# A helical minibinder against ribosomal protein uL22

The starting design is a 67-residue, four-helix minibinder that lays its first, third and fourth helices against a largely helical face of uL22, a protein of the bacterial large ribosomal subunit.

Target sequence: MEAKAIAKGLRLSPIRARLVADMIRGKSVQEALTILNNVNNKSARLTKKVLDSAIANAVNNNGADAATLYVKEARVDAGPVMKRHFFDSRSHIGHRDHRTSHIVIVVATKN

Starting binder sequence: DDDDDEAIDRLIALLTRLIRSGASKEEIQAALQRLADEMPDSGFLQLFAASFDGMNIDDLVRALRDQ

Here is the predicted structure of the unmutated complex.
């Protein structure tokens, strides 16, 4: 049994989000939540929301027991990049690429 | 707390350099532990270093090679 949640277009650096995703991949959902609660940054907070959604999908749609779930997949895809919208601006002070990320979390029953 | 931004930036720089040079996972583990030792107050870096041995890093490797 598995369930998925996806968040698209998150205002996150894909590389920073991948560091968080790598830490939780393969962990039980309890261990993953503990990790995410101990990492005090935006990537962890948004990743936790996606994980919570995947857990809820497993529980609500498939009747899963959360205690049996683990993070089967934690993937970050680069979303749209808005680097070139500053063509209309001469501002280069404090330049920021508007990078976005898609976070995909799949939870499944442990073997 | 976002106090880990410098540690995360240094971690990304370390990983990018080592992955692009073809370092083994074992070489990356050793360098990661040295960085964690240099910044003992970074909770993120301590946790990342402790997790690294069991980590599947294929997606991270691909991302850092491709930018």
């Amino acid at each position: 049994m598995e369930a998925k949640a996806i968040a698209k277009g998150l205002r996150l650096s894909p590389i920073r989000a991948r560091l968080v995703a790598d830490m939780i991949r393969g962990k039980s959902v309890q261990e993953a939540l503990t990790i995410l609660n101990n990492v005090n940054n935006k990537s962890a907070r948004l990743t936790k929301k996606v994980l919570d959604s995947a857990i809820a999908n497993a529980v609500n749609n498939n009747g899963a027991d959360a205690a049996t779930l683990y993070v089967k997949e934690a993937r970050v895809d680069a979303g749209p990049v808005m680097k070139r919208h500053f063509f209309d601006s001469r501002s280069h002070i404090g330049h920021r690429d508007h990078r976005t990320s898609h976070i995909v979390i799949v939870v499944a029953t442990k073997n | 707390d976002d106090d880990d931004d410098e540690a995360i930036d240094r971690l990304i720089a370390l990983l990018t350099r080592l992955i692009r040079s073809g370092a083994s996972k074992e070489e990356i583990q050793a360098a990661l532990q040295r960085l964690a030792d240099e910044m003992p107050d970074s909770g993120f870096l301590q946790l990342f270093a402790a997790s690294f041995d069991g980590m599947n890093i294929d997606d991270l490797v691909r991302a850092l090679r491709d930018q």

All structures and effects on binding described here are computed by a predictive model, not measured.

The middle of the interface is hydrophobic. Binder Leu11, Ile12, Phe44, Phe48 and Leu60 gather around target Leu19, and the phenylalanines also cover target Met23. To one side, binder Asp5 and Asp9 form salt bridges with target Arg16. Each mutant is made from, and compared with, the best design so far, called the baseline.

## The first helix and the hydrophobic centre

Asp5→Gly + Ile8→Leu alters two neighbours of target Arg16, the acid that pairs with it and the isoleucine that leans on it. Computed binding is essentially unchanged, and the baseline stays. Leu8 keeps the contact while Gly5 makes no lasting one, which suggests that this salt bridge is dispensable.

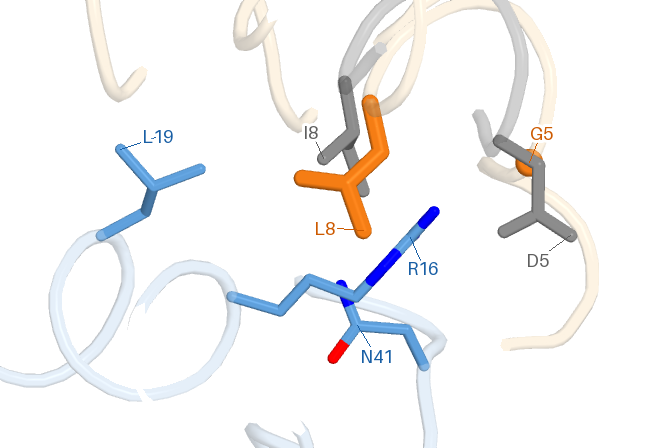
Ile8→Leu and Asp5→Gly near target Arg16, Leu19 and Asn41, with old side chains gray, new ones orange and target residues blue. Here and below, any dashes link polar atoms that lie close in one sampled model; the text goes by what most predictions agree on, which may be fewer bonds.

Phe48→Tyr adds a hydroxyl to a ring lying over target Leu19 and Met23. The predicted effect is positive, and this mutant becomes the baseline. Tyr48 keeps the same partners, and binder Phe44 now reaches target Val20. No hydrogen bond to the target appears, so the benefit may come from a subtle reseating of the rings.

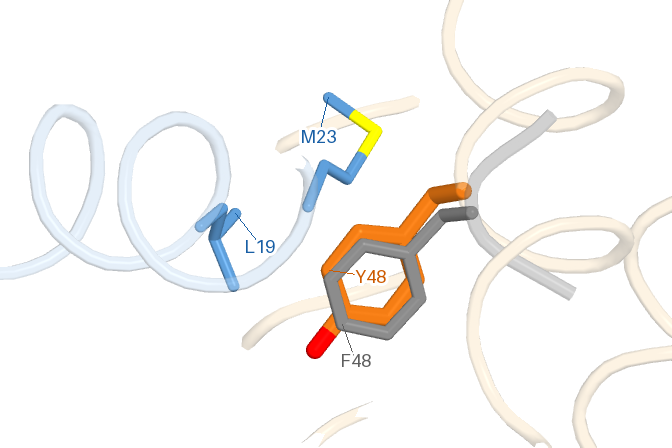
Phe48→Tyr beside target Leu19 and Met23.

In Leu11→Met + Ala63→Glu, the original leucine touches target Leu19 and the alanine sits against target Arg18. The pair is inferior by the score and is dropped. Met11 holds the leucine's contact and Glu63 forms a salt bridge with the arginine, but binder Leu64 leaves target Ile15. The new charge pair may not repay the disturbed packing, though either substitution could be responsible.

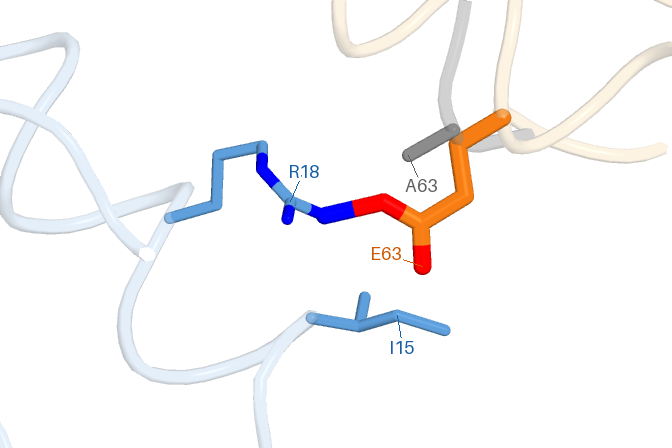
Ala63→Glu with target Ile15 and Arg18.

Ile8→Thr puts a smaller, polar side chain where isoleucine rests on target Arg16. Computed binding goes up, and Thr8 is carried forward. It still touches the arginine, which gains contact with binder Ile12 and a backbone hydrogen bond from binder Asp3. The binder's Asp5 salt bridge goes, as does its contact with target Val20. Less bulk here plausibly lets the start of the chain settle around the arginine.

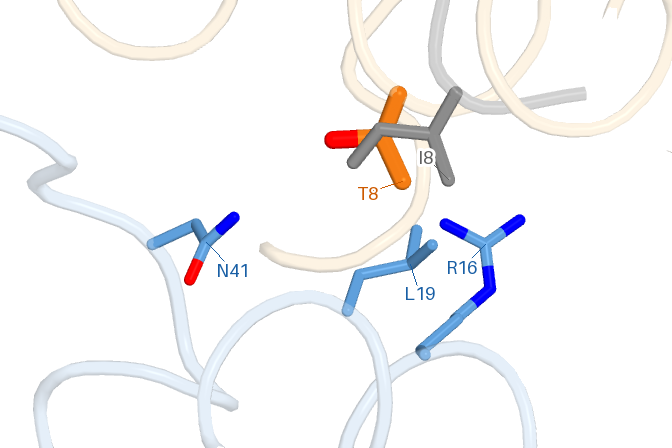
Ile8→Thr among target Arg16, Leu19 and Asn41.

## The third and fourth helices and their neighbours

Ile57→Tyr enlarges a fourth-helix residue that only grazes target Asp22. The substitution is predicted to destabilize the complex and is not kept. Tyr57 finds no steady partner, and binder Leu60 loses target Ile15 and Leu19. The ring may shift this helix, although those lost contacts need not be the cause of the decline.

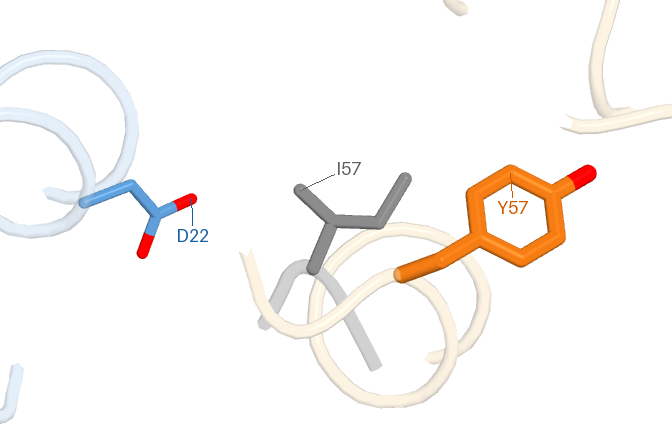
Ile57→Tyr next to target Asp22.

Asp2→Gln + Leu11→Ile + Tyr48→Leu + Leu60→Lys replaces an acid paired with target Arg45 and three residues around target Leu19. Computed binding drops steeply, and the baseline stands. The model cannot place this binder reliably, so there are no new contacts to read. Losing the ring and putting a charge beside hydrophobic target residues are both plausible causes.

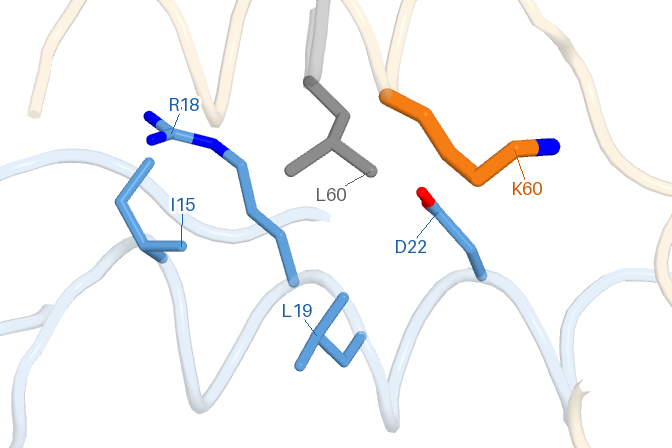
Leu60→Lys, laid onto the earlier design's pose, with target Ile15, Arg18, Leu19 and Asp22.

Asp41→Gln + Leu47→Ser changes a loop residue with no lasting target contact and a leucine lying against target Ile35 and Asn38. The predicted effect is neutral, so neither is adopted. Ser47 only skims that surface, while binder Ser51 meets target Met23. Binder Asp4 hydrogen-bonds to the backbone of target Asn40 as binder Asp3 releases target Arg16. A large hydrophobic side chain seems optional at position 47.

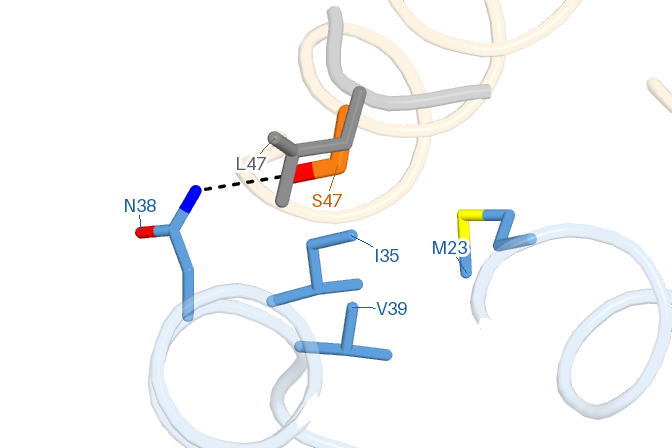
Leu47→Ser facing target Met23, Ile35, Asn38 and Val39.

Asp1→Gly + Leu47→Tyr + Tyr48→Glu + Ile57→Glu changes the same leucine, the central tyrosine, and residues that brush target Lys42 and Asp22. This mutant is far inferior by the score and is discarded. No dependable pose emerges. A carboxylate over target Leu19 and Met23 would be costly to strip of water, but its share of the damage cannot be separated out.

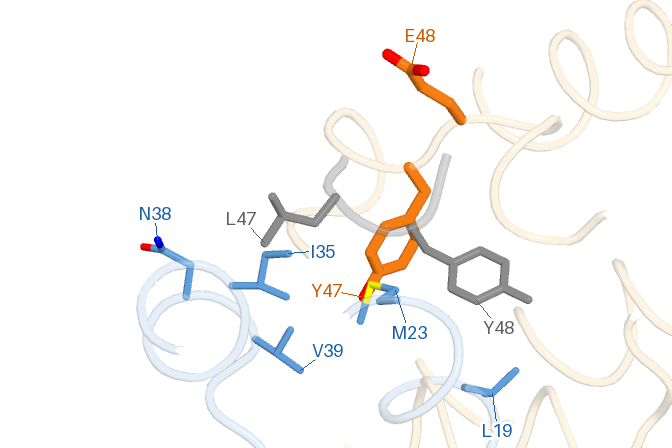
Leu47→Tyr and Tyr48→Glu, superposed on the earlier design's pose, with target Leu19, Met23, Ile35 and Asn38.

Thr8→Ser + Ile12→Leu + Tyr48→Leu + Met55→Gln runs along the site, through residues that together touch target Ile15, Arg16, Leu19, Asp22 and Met23. The predicted effect is strongly negative, leaving the baseline in place. The binder's position is again uncertain. Leucine preserves hydrophobicity at position 48 but lacks a broad, flat face, which may matter alongside the other changes.

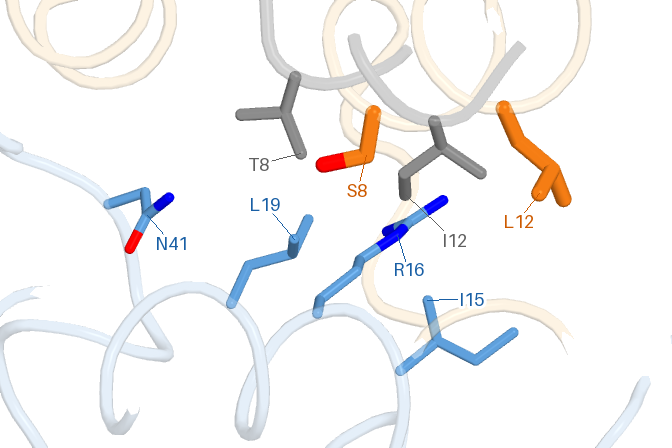
Ile12→Leu and Thr8→Ser near target Ile15, Arg16, Leu19 and Asn41.

With Thr8→Asp + Ile12→Val + Tyr48→Ile + Leu60→Asp, the residues replaced cover target Ile15, Arg16, Leu19 and Met23. The set is predicted to destabilize the complex severely and is rejected. Without a trustworthy pose the cause is conjecture, but it shrinks central side chains and brings an acid to a nonpolar patch.

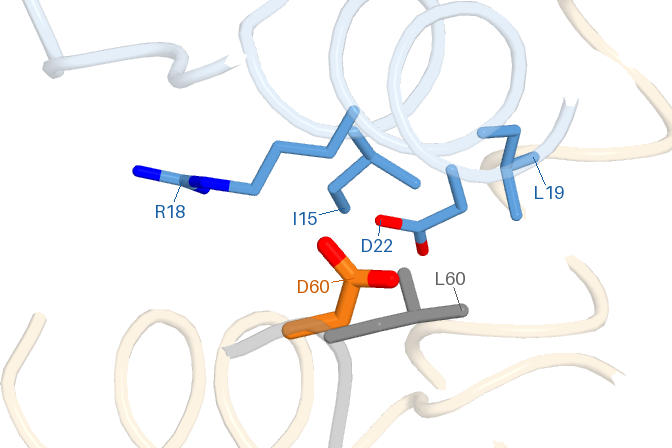
Leu60→Asp with target Ile15, Arg18, Leu19 and Asp22.

Leu64→Val shortens a side chain resting on target Ile15. Computed binding holds about level, and the baseline is retained. Val64 scarcely reaches the isoleucine, and binder Ala63 settles against target Arg18. Binder Thr8 and Leu60 lose target Arg16 and Leu19, respectively. This edge of the site appears to tolerate a looser fit.

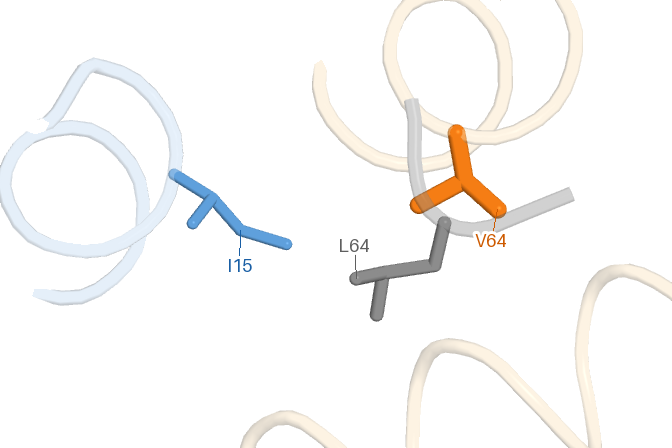
Leu64→Val opposite target Ile15.

Ser24→Thr + Gln29→Glu + Phe44→Met + Leu47→Val combines two positions lacking steady target contact with the ring on target Leu19, Met23 and Val39 and the leucine on target Ile35 and Asn38. By the score it is a tie, and nothing is carried forward. Met44 keeps the ring's partners, Val47 touches target Met23 and Ile35, and binder Asp4 engages target Asn40 as binder Asp3 lets go. A flexible hydrophobic side chain can apparently stand in for the ring at position 44.

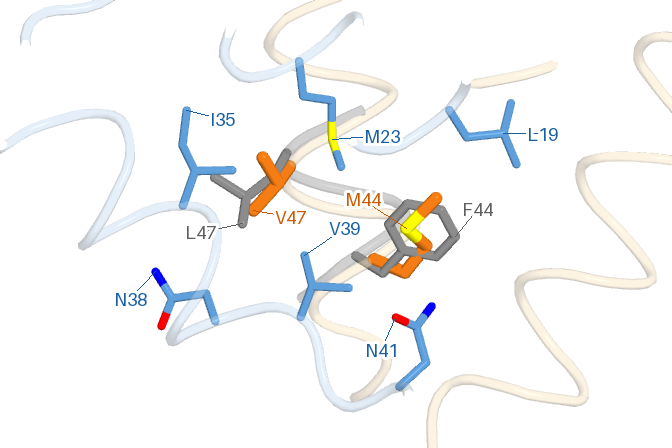
Phe44→Met and Leu47→Val against target Leu19, Met23, Ile35 and Val39.

## The amino terminus, the centre and the rim

Asp3→Phe + Leu15→Ala + Leu47→Pro + Asn56→His replaces an aspartate touching target Arg16 and Lys42, the leucine on target Ile35 and Asn38, and residues in faint contact with target Leu19, Asp22 and Arg25. Computed binding goes down sharply, and the mutant is set aside. Its pose is unreliable. Proline could disrupt the third helix, which carries the central aromatic residues, though it is not tested alone.

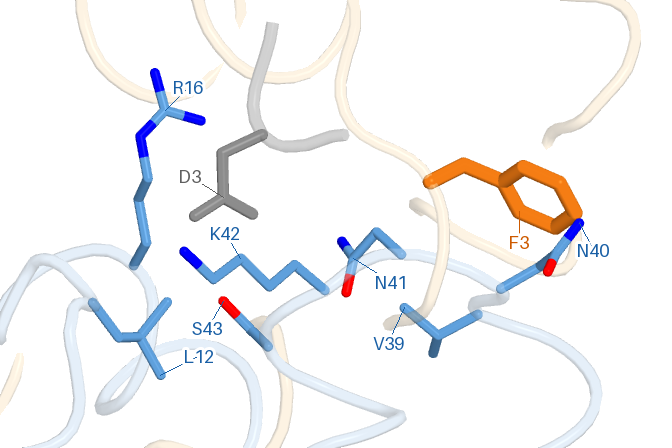
Asp3→Phe, placed on the earlier design's pose, near target Arg16, Asn40 and Lys42.

Tyr48→Val changes only the ring over target Leu19 and Met23. The predicted effect is large and negative, so the tyrosine stays. Val48 touches the methionine but no longer reaches the leucine. Binder Asp3 and Ile12 also lose target Arg16, and neither the restored binder Asp5 salt bridge nor binder Gln67 meeting target Ile15 compensates. Position 48 probably has to span the hydrophobic patch, which fits every earlier mutant lacking a ring there.

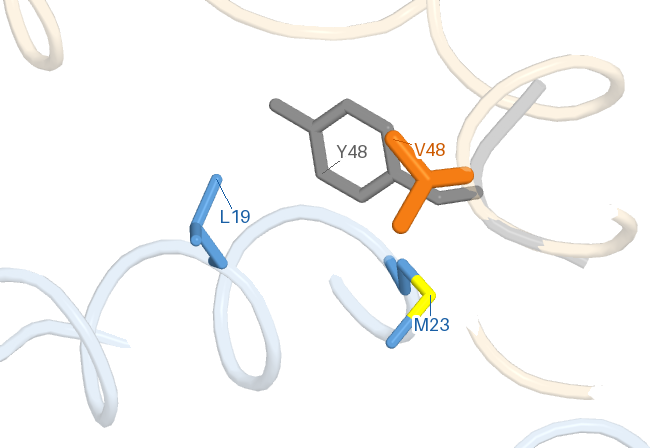
Tyr48→Val beside target Leu19 and Met23.

Asp1→Ser + Leu47→Ser changes the terminal residue, which grazes target Lys42, and the leucine against target Ile35 and Asn38. The pair is predicted to stabilize the complex and becomes the baseline. Ser1 has no steady partner and Ser47 makes only light contact. Binder Asp3 leaves target Arg16, while binder Asp4 hydrogen-bonds with target Asn40, backbone to backbone. That bond and Ser47 have each appeared in neutral mutants, so the contacts do not fully explain the gain.

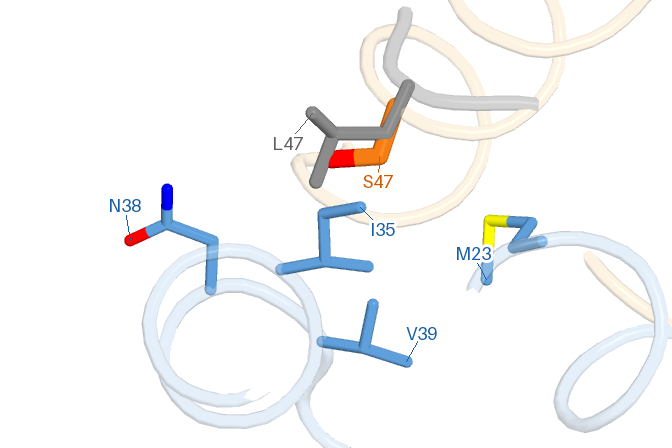
Leu47→Ser with target Met23, Ile35, Asn38 and Val39.

In Ala36→Leu + Met55→Ile + Ile57→Tyr + Leu64→Val, the alanine has no steady target contact, the methionine lies on target Asp22 and Met23, the isoleucine brushes that aspartate, and the leucine meets target Ile15. The mutant is superior by the score, and all four substitutions enter the baseline. Yet contacts thin out. Ile55 keeps just the aspartate, Val64 hardly reaches the target, Leu36 and Tyr57 make no lasting contact, binder Leu60 loses its partners, and binder Asn56 loses a backbone hydrogen bond to target Arg25. Alone, in earlier baselines, Tyr57 is unfavourable and Val64 neutral, so context seems to matter, perhaps through packing within the binder.

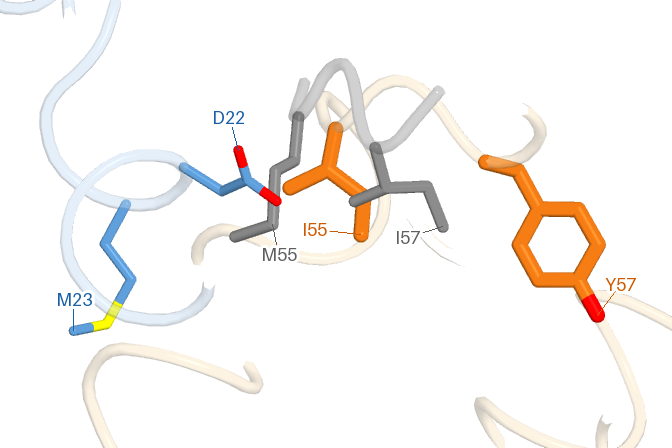
Met55→Ile and Ile57→Tyr near target Asp22 and Met23.

Ser1→Leu + Thr8→Tyr + Leu11→Val + Gln46→Val acts on a baseline in which binder Thr8 and Gln46 hydrogen-bond to target Asn41 and Asn38, respectively, and the other two lightly touch target Asn40 and Leu19. Computed binding falls a long way, and the baseline holds. Leu1 and Val11 remain marginal, while Tyr8 lodges among target Arg16, Leu19, Val20, Asn41 and Ser43, hydrogen-bonding to the serine and the arginine's backbone. Val46 loses the target, and binder Asp4 loses its backbone-to-backbone bond. The bulky ring may gain its contacts at the expense of this polar edge, though the substitutions cannot be judged separately.

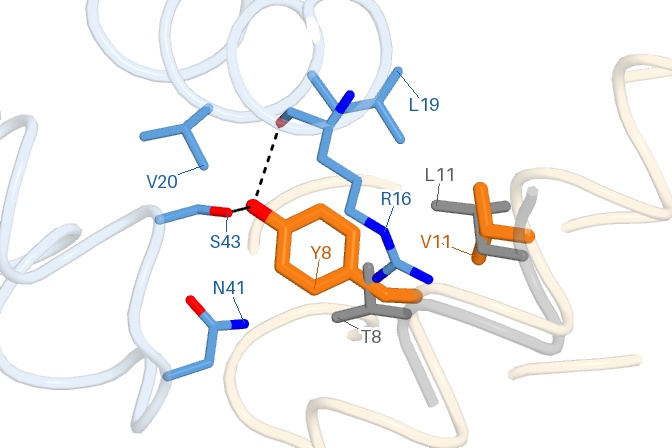
Thr8→Tyr and Leu11→Val with target Arg16, Leu19, Val20, Asn41 and Ser43.

## The interface as a whole

The best design carries Asp1→Ser + Ile8→Thr + Ala36→Leu + Leu47→Ser + Phe48→Tyr + Met55→Ile + Ile57→Tyr + Leu64→Val. Its predicted binding is far better than that of the starting design, and its interface is modelled with confidence.

Final binder sequence: SDDDDEATDRLIALLTRLIRSGASKEEIQAALQRLLDEMPDSGFLQSYAASFDGINYDDLVRAVRDQ

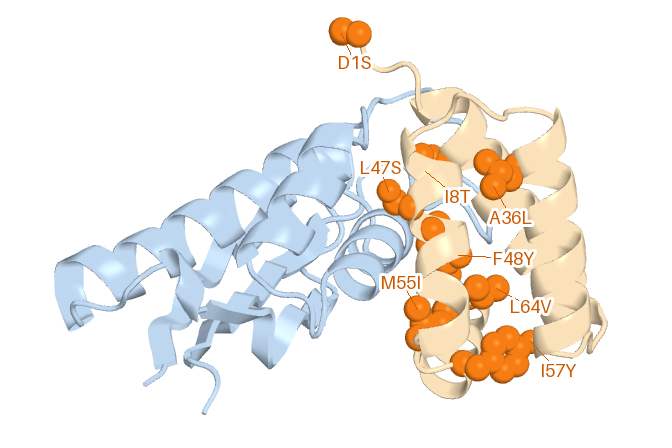
The whole final complex, with the target pale blue, the binder pale orange and side chains that differ from the start as orange spheres.

The predictions favour a binder that covers target Leu19 and Met23 with large, mostly nonpolar side chains. Binder position 48 is the clearest case, with tyrosine preferred to phenylalanine and valine far behind. Position 44 accepts phenylalanine or methionine, and binder Ile12 extends the cover to target Ile15 and Arg16.

Around that centre, the favoured design is mostly polar. Binder Asp9 and Asp2 pair with target Arg16 and Arg45, while binder Asp4, Thr8 and Gln46 hydrogen-bond to target Asn40, Asn41 and Asn38, respectively. Of these, only the compact threonine is supported by a single substitution. Binder Ser51 and Ile55 complete the rim at target Met23 and Asp22, and positions 47 and 64 can be smaller than leucine.

Above all, the predictions argue against removing the ring at binder position 48. Less certainly, because the evidence comes from combined substitutions, they disfavour charges facing the hydrophobic patch, proline in the third helix and a bulky ring at position 8. An added salt bridge or a richer set of contacts does not by itself mean better predicted binding.